Interviewer: The target is a peptidase inhibitor family I36 protein from Streptomyces.

Target sequence: MKDKMIISKRAVQTAVAVACAVFGLAGPASASTAGANACTSGNSCASISGLTGHAAANNNGADCAYKNLCLYTGTNYTGTRYDLYSCKTYYLLKWYGNGSYVNNETANAVANYYDENGGYLHSDVPGMKSGQMDYSPVWSVRNC

Starting nanobody, numbered sequentially along the chain: EVQLVESGGGLVQAGGSLRLSCVASGINISRDAMAWYRQPPGNERDWVATIGNTQGAYADSVKGRFTVSRDNAKNTLYLQMNSLEPEDTATYYCWDVKNKIWGQGTLVTVSS

The two are predicted to dock like this:
Amino acid sequence: MKDKMIISKRAVQTAVAVACAVFGLAGPASASTAGANACTSGNSCASISGLTGHAAANNNGADCAYKNLCLYTGTNYTGTRYDLYSCKTYYLLKWYGNGSYVNNETANAVANYYDENGGYLHSDVPGMKSGQMDYSPVWSVRNC
Amino acid sequence: EVQLVESGGGLVQAGGSLRLSCVASGINISRDAMAWYRQPPGNERDWVATIGNTQGAYADSVKGRFTVSRDNAKNTLYLQMNSLEPEDTATYYCWDVKNKIWGQGTLVTVSS
């Protein structure tokens, strides 16, 4: 069993103030991005396994292309945007704070969010969006 | 066979209220996320509200006026619609998120 919590949260538990370059920022603290795994709060070191993040366009989520669930590391559709297109389970790494989302998926798609033990947290459906979502309990999302 | 059946639609004057019901048969919806959508005449279906356990989420256009709720003993989802506006005119559909089943729809017409 691979537990996302054991790998990501334990890895950052002791180094709270590592200046992980704020994702969408042009590494103003490039030393902080070199091998830093110490983030313990917020979404500065957040990623989704297997996906490449994109700088958010800061246009109220209009950059979330049709057929995608888009998760943003910043509130109000800012920060780094991750585009979840395929029907599968995605694992969130180091998402410890508030972000946002846009569900621009096709009709009948559902995004289901789960905690570290696989417990169901909540769903969002096509047409939903929120400028503020607490990702701290969220370990995975299955968008099918 | 699983069915969702909406009722409670009708003609109402602007500023008025309606309560829509969505009765489920063939499934127990007490632990399912459930949603309301609406389809205005000539338009695509728009998301209105979603309820998980007890708390609802709402589209900006209806926030503060509409309340989604459920009565588990009756296996029924509700949408309370207050302060209705002509722009709320649509066919309203309930949707069981887990089972991906739509109801048949109930028409709401809001006159000025």

Designer: Every structure and binding outcome here is predicted rather than measured.

Interviewer: In CDR3, the binder's K100 hydrogen-bonds to the target backbone at N108 and C144 and rests against N108 and V110. Which binds more tightly, the K100N variant or its parent?

Designer: The parent is predicted to, so it stays. The variant has no reliable pose. Asparagine may be too short to reach those backbone groups.

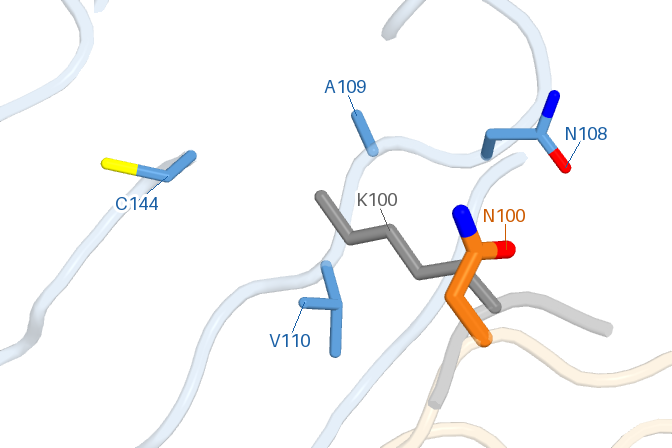
K100N is shown with the old side chain gray, the new one orange, and target residues N108, A109, V110 and C144 blue. The close-ups each come from a single predicted structure, whose polar contacts are dashed; a bond that most other predictions lack is treated as absent in the text.

Interviewer: Also in CDR3, W95 lies against the target's N108, V110 and V125. Does W95S cost us any binding?

Designer: No, predicted binding rises greatly, and this becomes the parent. S95 makes no stable target contact, but the binder's A33 now meets target S123, and the backbones of A33 and K98 hydrogen-bond to target Y120 and N112, respectively. In the framework, Y37 lets go of target V125 and P126, and W102 of N108. Removing the bulky ring probably lets the loops settle differently against the target.

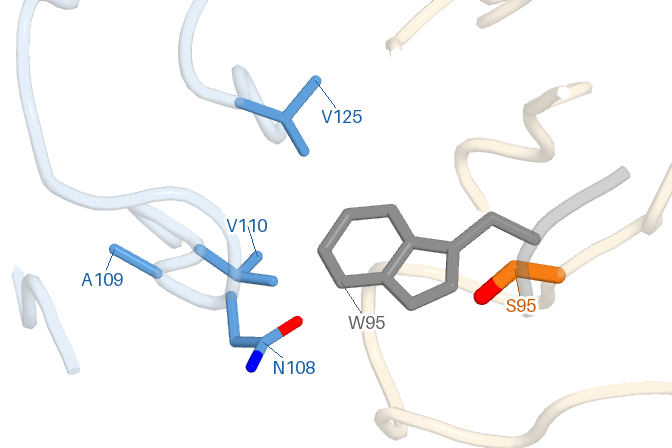
W95S is shown with target residues N108, A109, V110 and V125.

Interviewer: With S95 in place, K100 still bonds to the target's N108 and C144 and touches V110. How would K100N change engagement now?

Designer: It weakens predicted engagement sharply, leaving no convincing pose. The rearranged interface seems to depend on lysine's reach too.

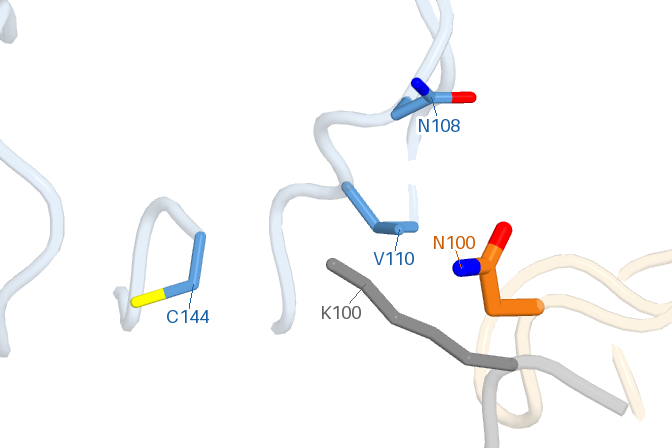
K100N is shown with target residues N108, V110 and C144.

Interviewer: G52, in CDR2, has no steady contact with the target. Which binds more tightly, G52R or the parent?

Designer: The parent, by prediction. Arginine bonds to the target's L121 backbone and leans on H122, but the binder's A33 loses target Y120 and S123, and its V97 loses V125. Making room for arginine may disturb more valuable contacts.

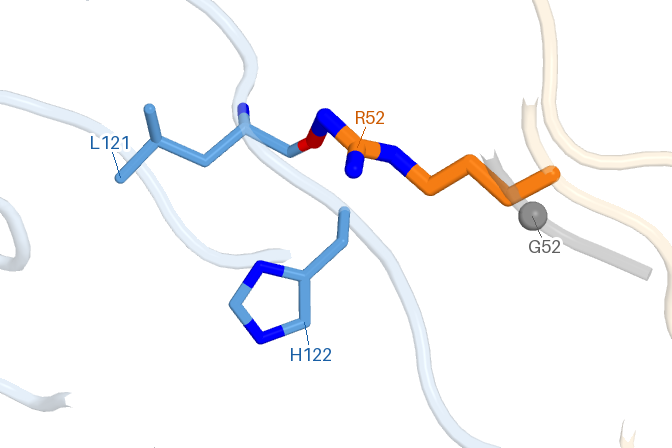
G52R is shown with target residues L121 and H122.

Interviewer: A33, in CDR1, touches the target's S123 and bonds through its backbone to Y120. Does A33L cost us anything?

Designer: Yes, much of the predicted binding is lost, and no dependable pose emerges. With the backbone so near the target, there is probably little room for leucine.

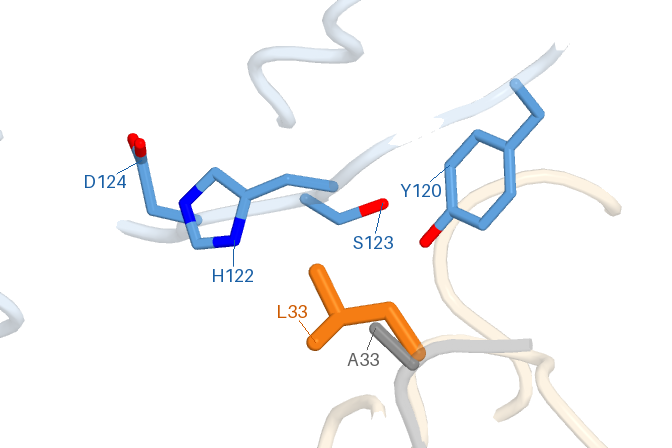
A33L is laid onto the parent's pose, with target residues Y120, H122, S123 and D124.

Interviewer: Its neighbor D32 only grazes the target's Y120. How would D32G change engagement?

Designer: It weakens modelled engagement. Glycine still brushes Y120, but the binder's A33 and V97 come away from target S123 and V125. Glycine's flexibility may loosen CDR1.

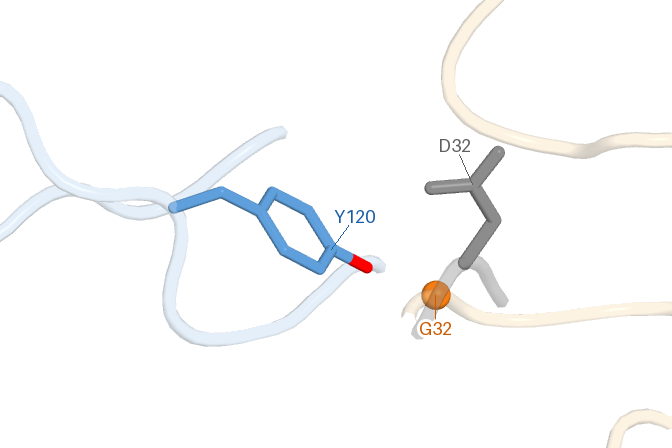
D32G is shown with target residue Y120.

Interviewer: K100L puts a hydrophobic side chain where lysine meets the target's N108, V110 and C144. Does the variant or the parent bind more tightly?

Designer: The parent, by a wide predicted margin. The variant cannot be placed with confidence. Leucine might suit V110, but its side chain cannot donate hydrogen bonds, which probably matters more.

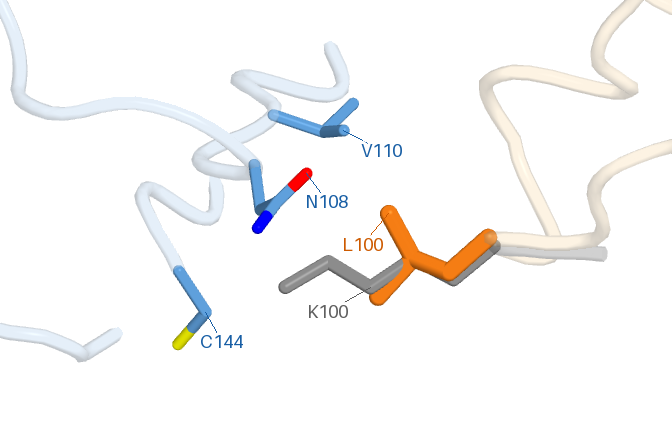
K100L is shown with target residues N108, V110 and C144.

Interviewer: Back at A33, beside the target's Y120 and S123, does A33F cost us binding?

Designer: Yes, the predicted loss is large, with no clear pose. Like leucine, phenylalanine probably crowds a spot that fits a methyl group.

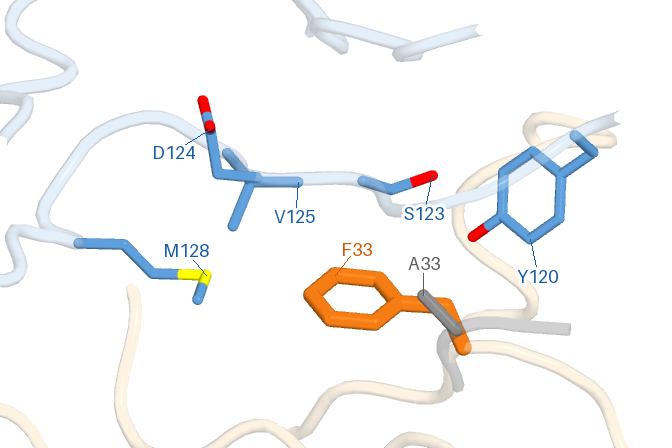
A33F is shown with target residues Y120, S123, D124, V125 and M128.

Interviewer: R31, in CDR1, just skims the target's Y120. What would R31L do to engagement?

Designer: It leaves predicted engagement about the same, and the mutation is not kept. Leucine skims Y120 too, so arginine's charge seems to contribute little here.

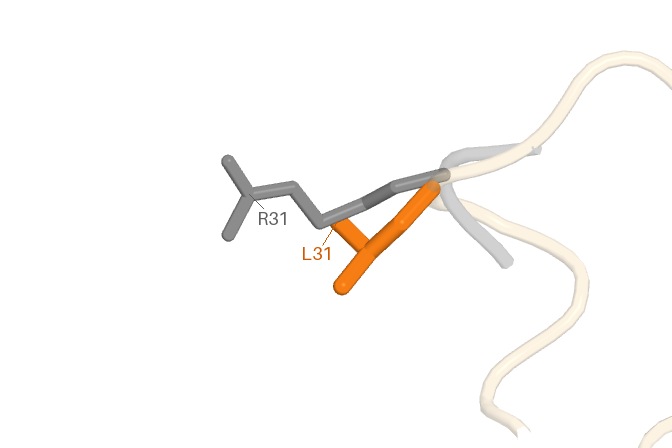
R31L is shown with no target residue close enough to draw.

Interviewer: N53, in CDR2, lightly touches the target's L121. Compare N53K with the parent: which holds on more tightly?

Designer: The parent is expected to. Lysine finds no lasting partner and the pose shifts, parting the binder's A33 from target Y120 and S123, and its V97 from V125. The contacts don't explain why so peripheral a change moves the binder.

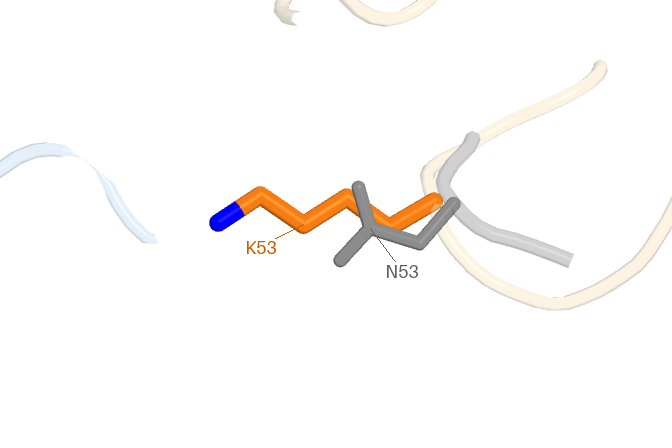
N53K is shown with the parent laid onto the new pose and no target residue close enough to draw.

Interviewer: K98, in CDR3, lies against the target's Y120, and its backbone bonds to N112. Is there a cost to K98W?

Designer: Yes, a heavy one in predicted binding, and the pose is uncertain. A flexible lysine can lie along a tyrosine ring where a rigid indole may not fit.

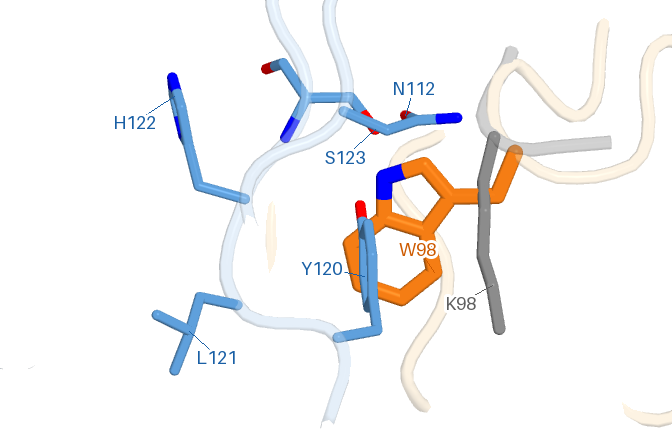
K98W is laid onto the parent's pose, with target residues N112, Y120, L121, H122 and S123.

Interviewer: Next door, V97 rests on the target's V125. How would V97W change engagement?

Designer: It greatly weakens computed engagement, with no trustworthy pose. Both side chains are hydrophobic, so size is the likely problem.

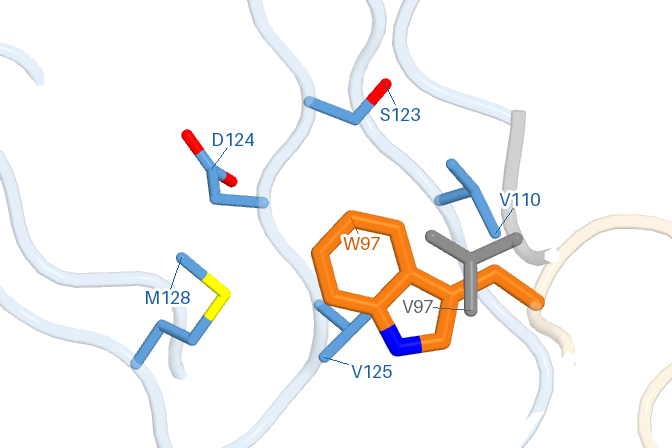
V97W is shown with target residues V110, S123, D124, V125 and M128.

Interviewer: A57, in CDR2, scarcely reaches the target's M128. Which binds more tightly, A57Y or the parent?

Designer: The A57Y variant is predicted to, and it becomes the parent, carrying W95S along. Tyrosine packs against M128, and aromatic rings generally pair well with methionine. That apparently outweighs losing the hydrogen bonds from binder K98 to target N112 and from K100 to target N108.

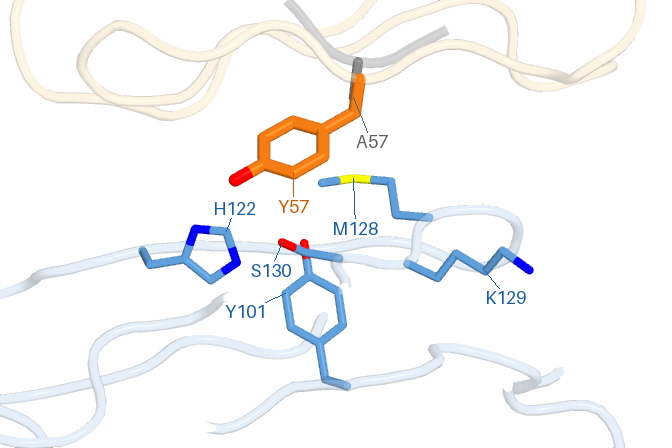
A57Y is shown with target residues Y101, H122, M128, K129 and S130.

Interviewer: In this parent, K100 touches the target's V110 and bonds to the C144 backbone. Does K100E cost us anything?

Designer: Yes, predicted binding falls steeply, and no pose is convincing. Glutamate cannot donate that hydrogen bond. C144 also ends the target chain as given, so its terminal carboxylate may repel an acid.

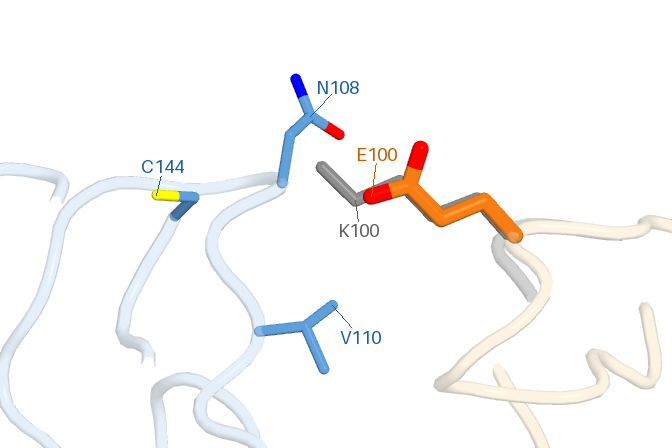
K100E is laid onto the parent's pose, with target residues N108, V110 and C144.

Interviewer: The binder's G52 still has no stable partner. How would G52R change engagement alongside Y57?

Designer: It weakens predicted engagement severely. Arginine lies against target H122, and the binder's K100 regains its bond to N108, but A33 again loses target Y120 and S123. That recurring loss suggests a long side chain here displaces CDR1.

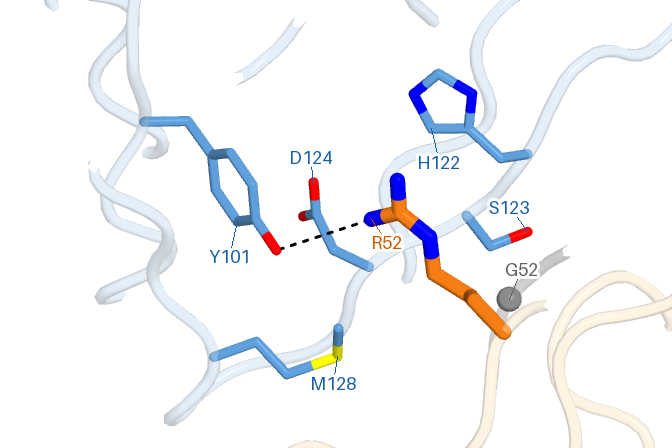
G52R is shown with target residues Y101, H122, S123, D124 and M128.

Interviewer: The binder's K98 now simply rests on the target's Y120. Which binds more tightly, K98N or the parent?

Designer: The parent, and by far, in the prediction. Asparagine hydrogen-bonds to target N112 and S123, and the binder's K100 recovers its bond to N108. Yet the packing on Y120 goes, as does A33's hold on target Y120 and S123. The new polar contacts seem a poor exchange for that arrangement.

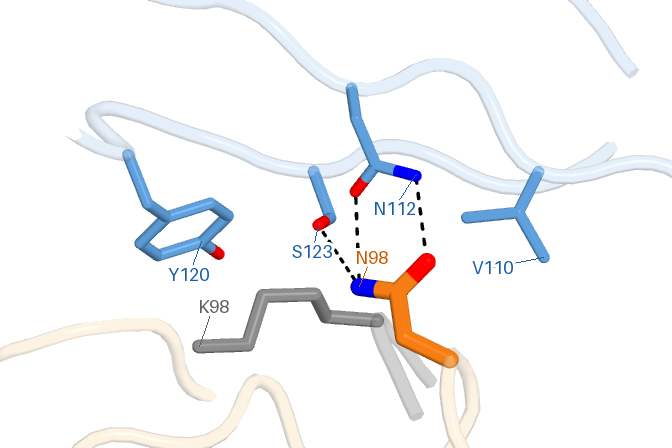
K98N is shown with target residues V110, N112, Y120 and S123.

Interviewer: Does K100P, replacing the lysine against the target's V110 and C144, cost us binding?

Designer: Yes, the computed loss is large, and there is no reliable pose. Proline has no hydrogen-bond donor and may also distort CDR3.

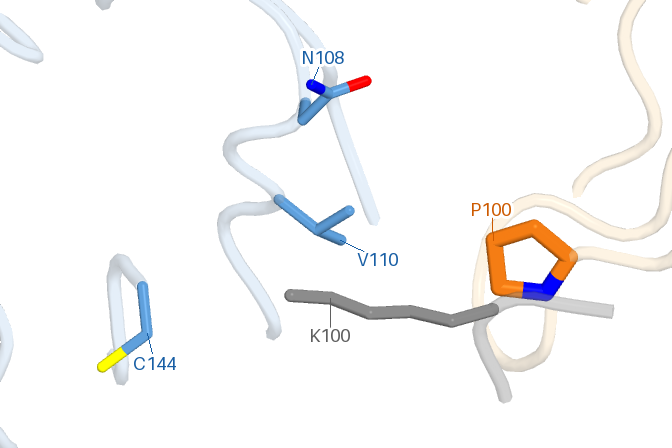
K100P is shown with target residues N108, V110 and C144.

Interviewer: And how would K100N, at that same contact with V110 and C144, change this parent's engagement?

Designer: It weakens modelled engagement greatly, again without a settled pose. The packing from Y57 apparently cannot make up for losing lysine.

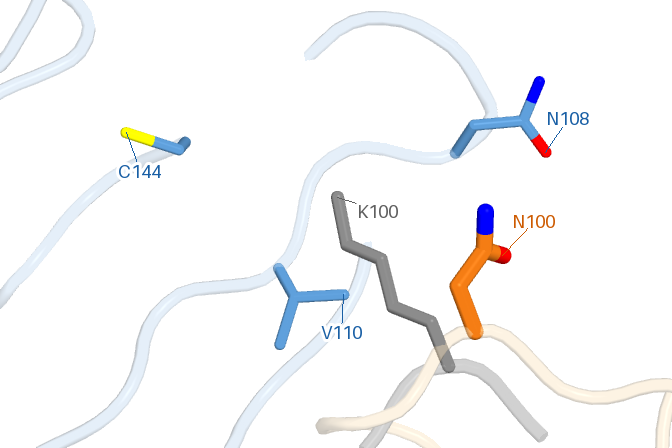
K100N is shown with target residues N108, V110 and C144.

Interviewer: Which design comes out best overall?

Designer: The one carrying W95S and A57Y. It is predicted to bind far better than the starting nanobody, with a confidently modelled interface.

Its sequence is: EVQLVESGGGLVQAGGSLRLSCVASGINISRDAMAWYRQPPGNERDWVATIGNTQGYYADSVKGRFTVSRDNAKNTLYLQMNSLEPEDTATYYCSDVKNKIWGQGTLVTVSS

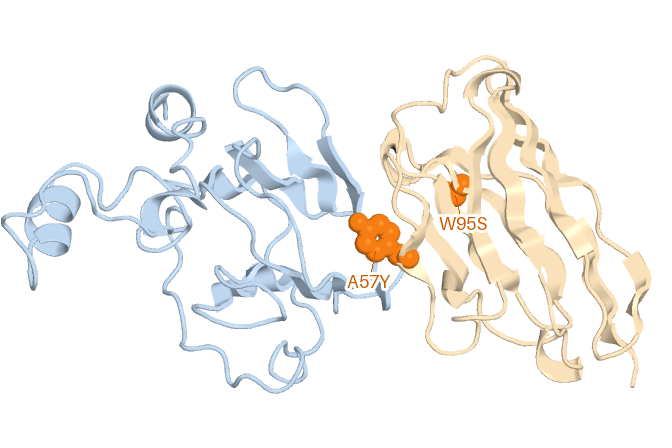
The whole final complex is shown with the target pale blue, the binder pale orange, and the changed side chains, S95 and Y57, as orange spheres.

Interviewer: So what does this target want from a binder?

Designer: The predictions favor nonpolar packing over the target's V110, V125, G127 and M128. The binder supplies a compact V97 against V110 and V125, framework W47 across V125, G127 and M128, and T50 and an aromatic Y57 against M128. They also favor a small A33, whose backbone bonds to target Y120, a long, flexible K98 against that same ring, and lysine at 100 to reach the target's C144 backbone.

Leaving room appears to matter too: serine is favored over tryptophan at binder position 95, and glycine over arginine at 52. Position 31 tolerates leucine, but the predictions argue against bulk at 33 or 97, against replacing K98 or K100, and against D32G and N53K. They also disfavor new contacts that come at the price of A33's hold on the target's Y120 and S123.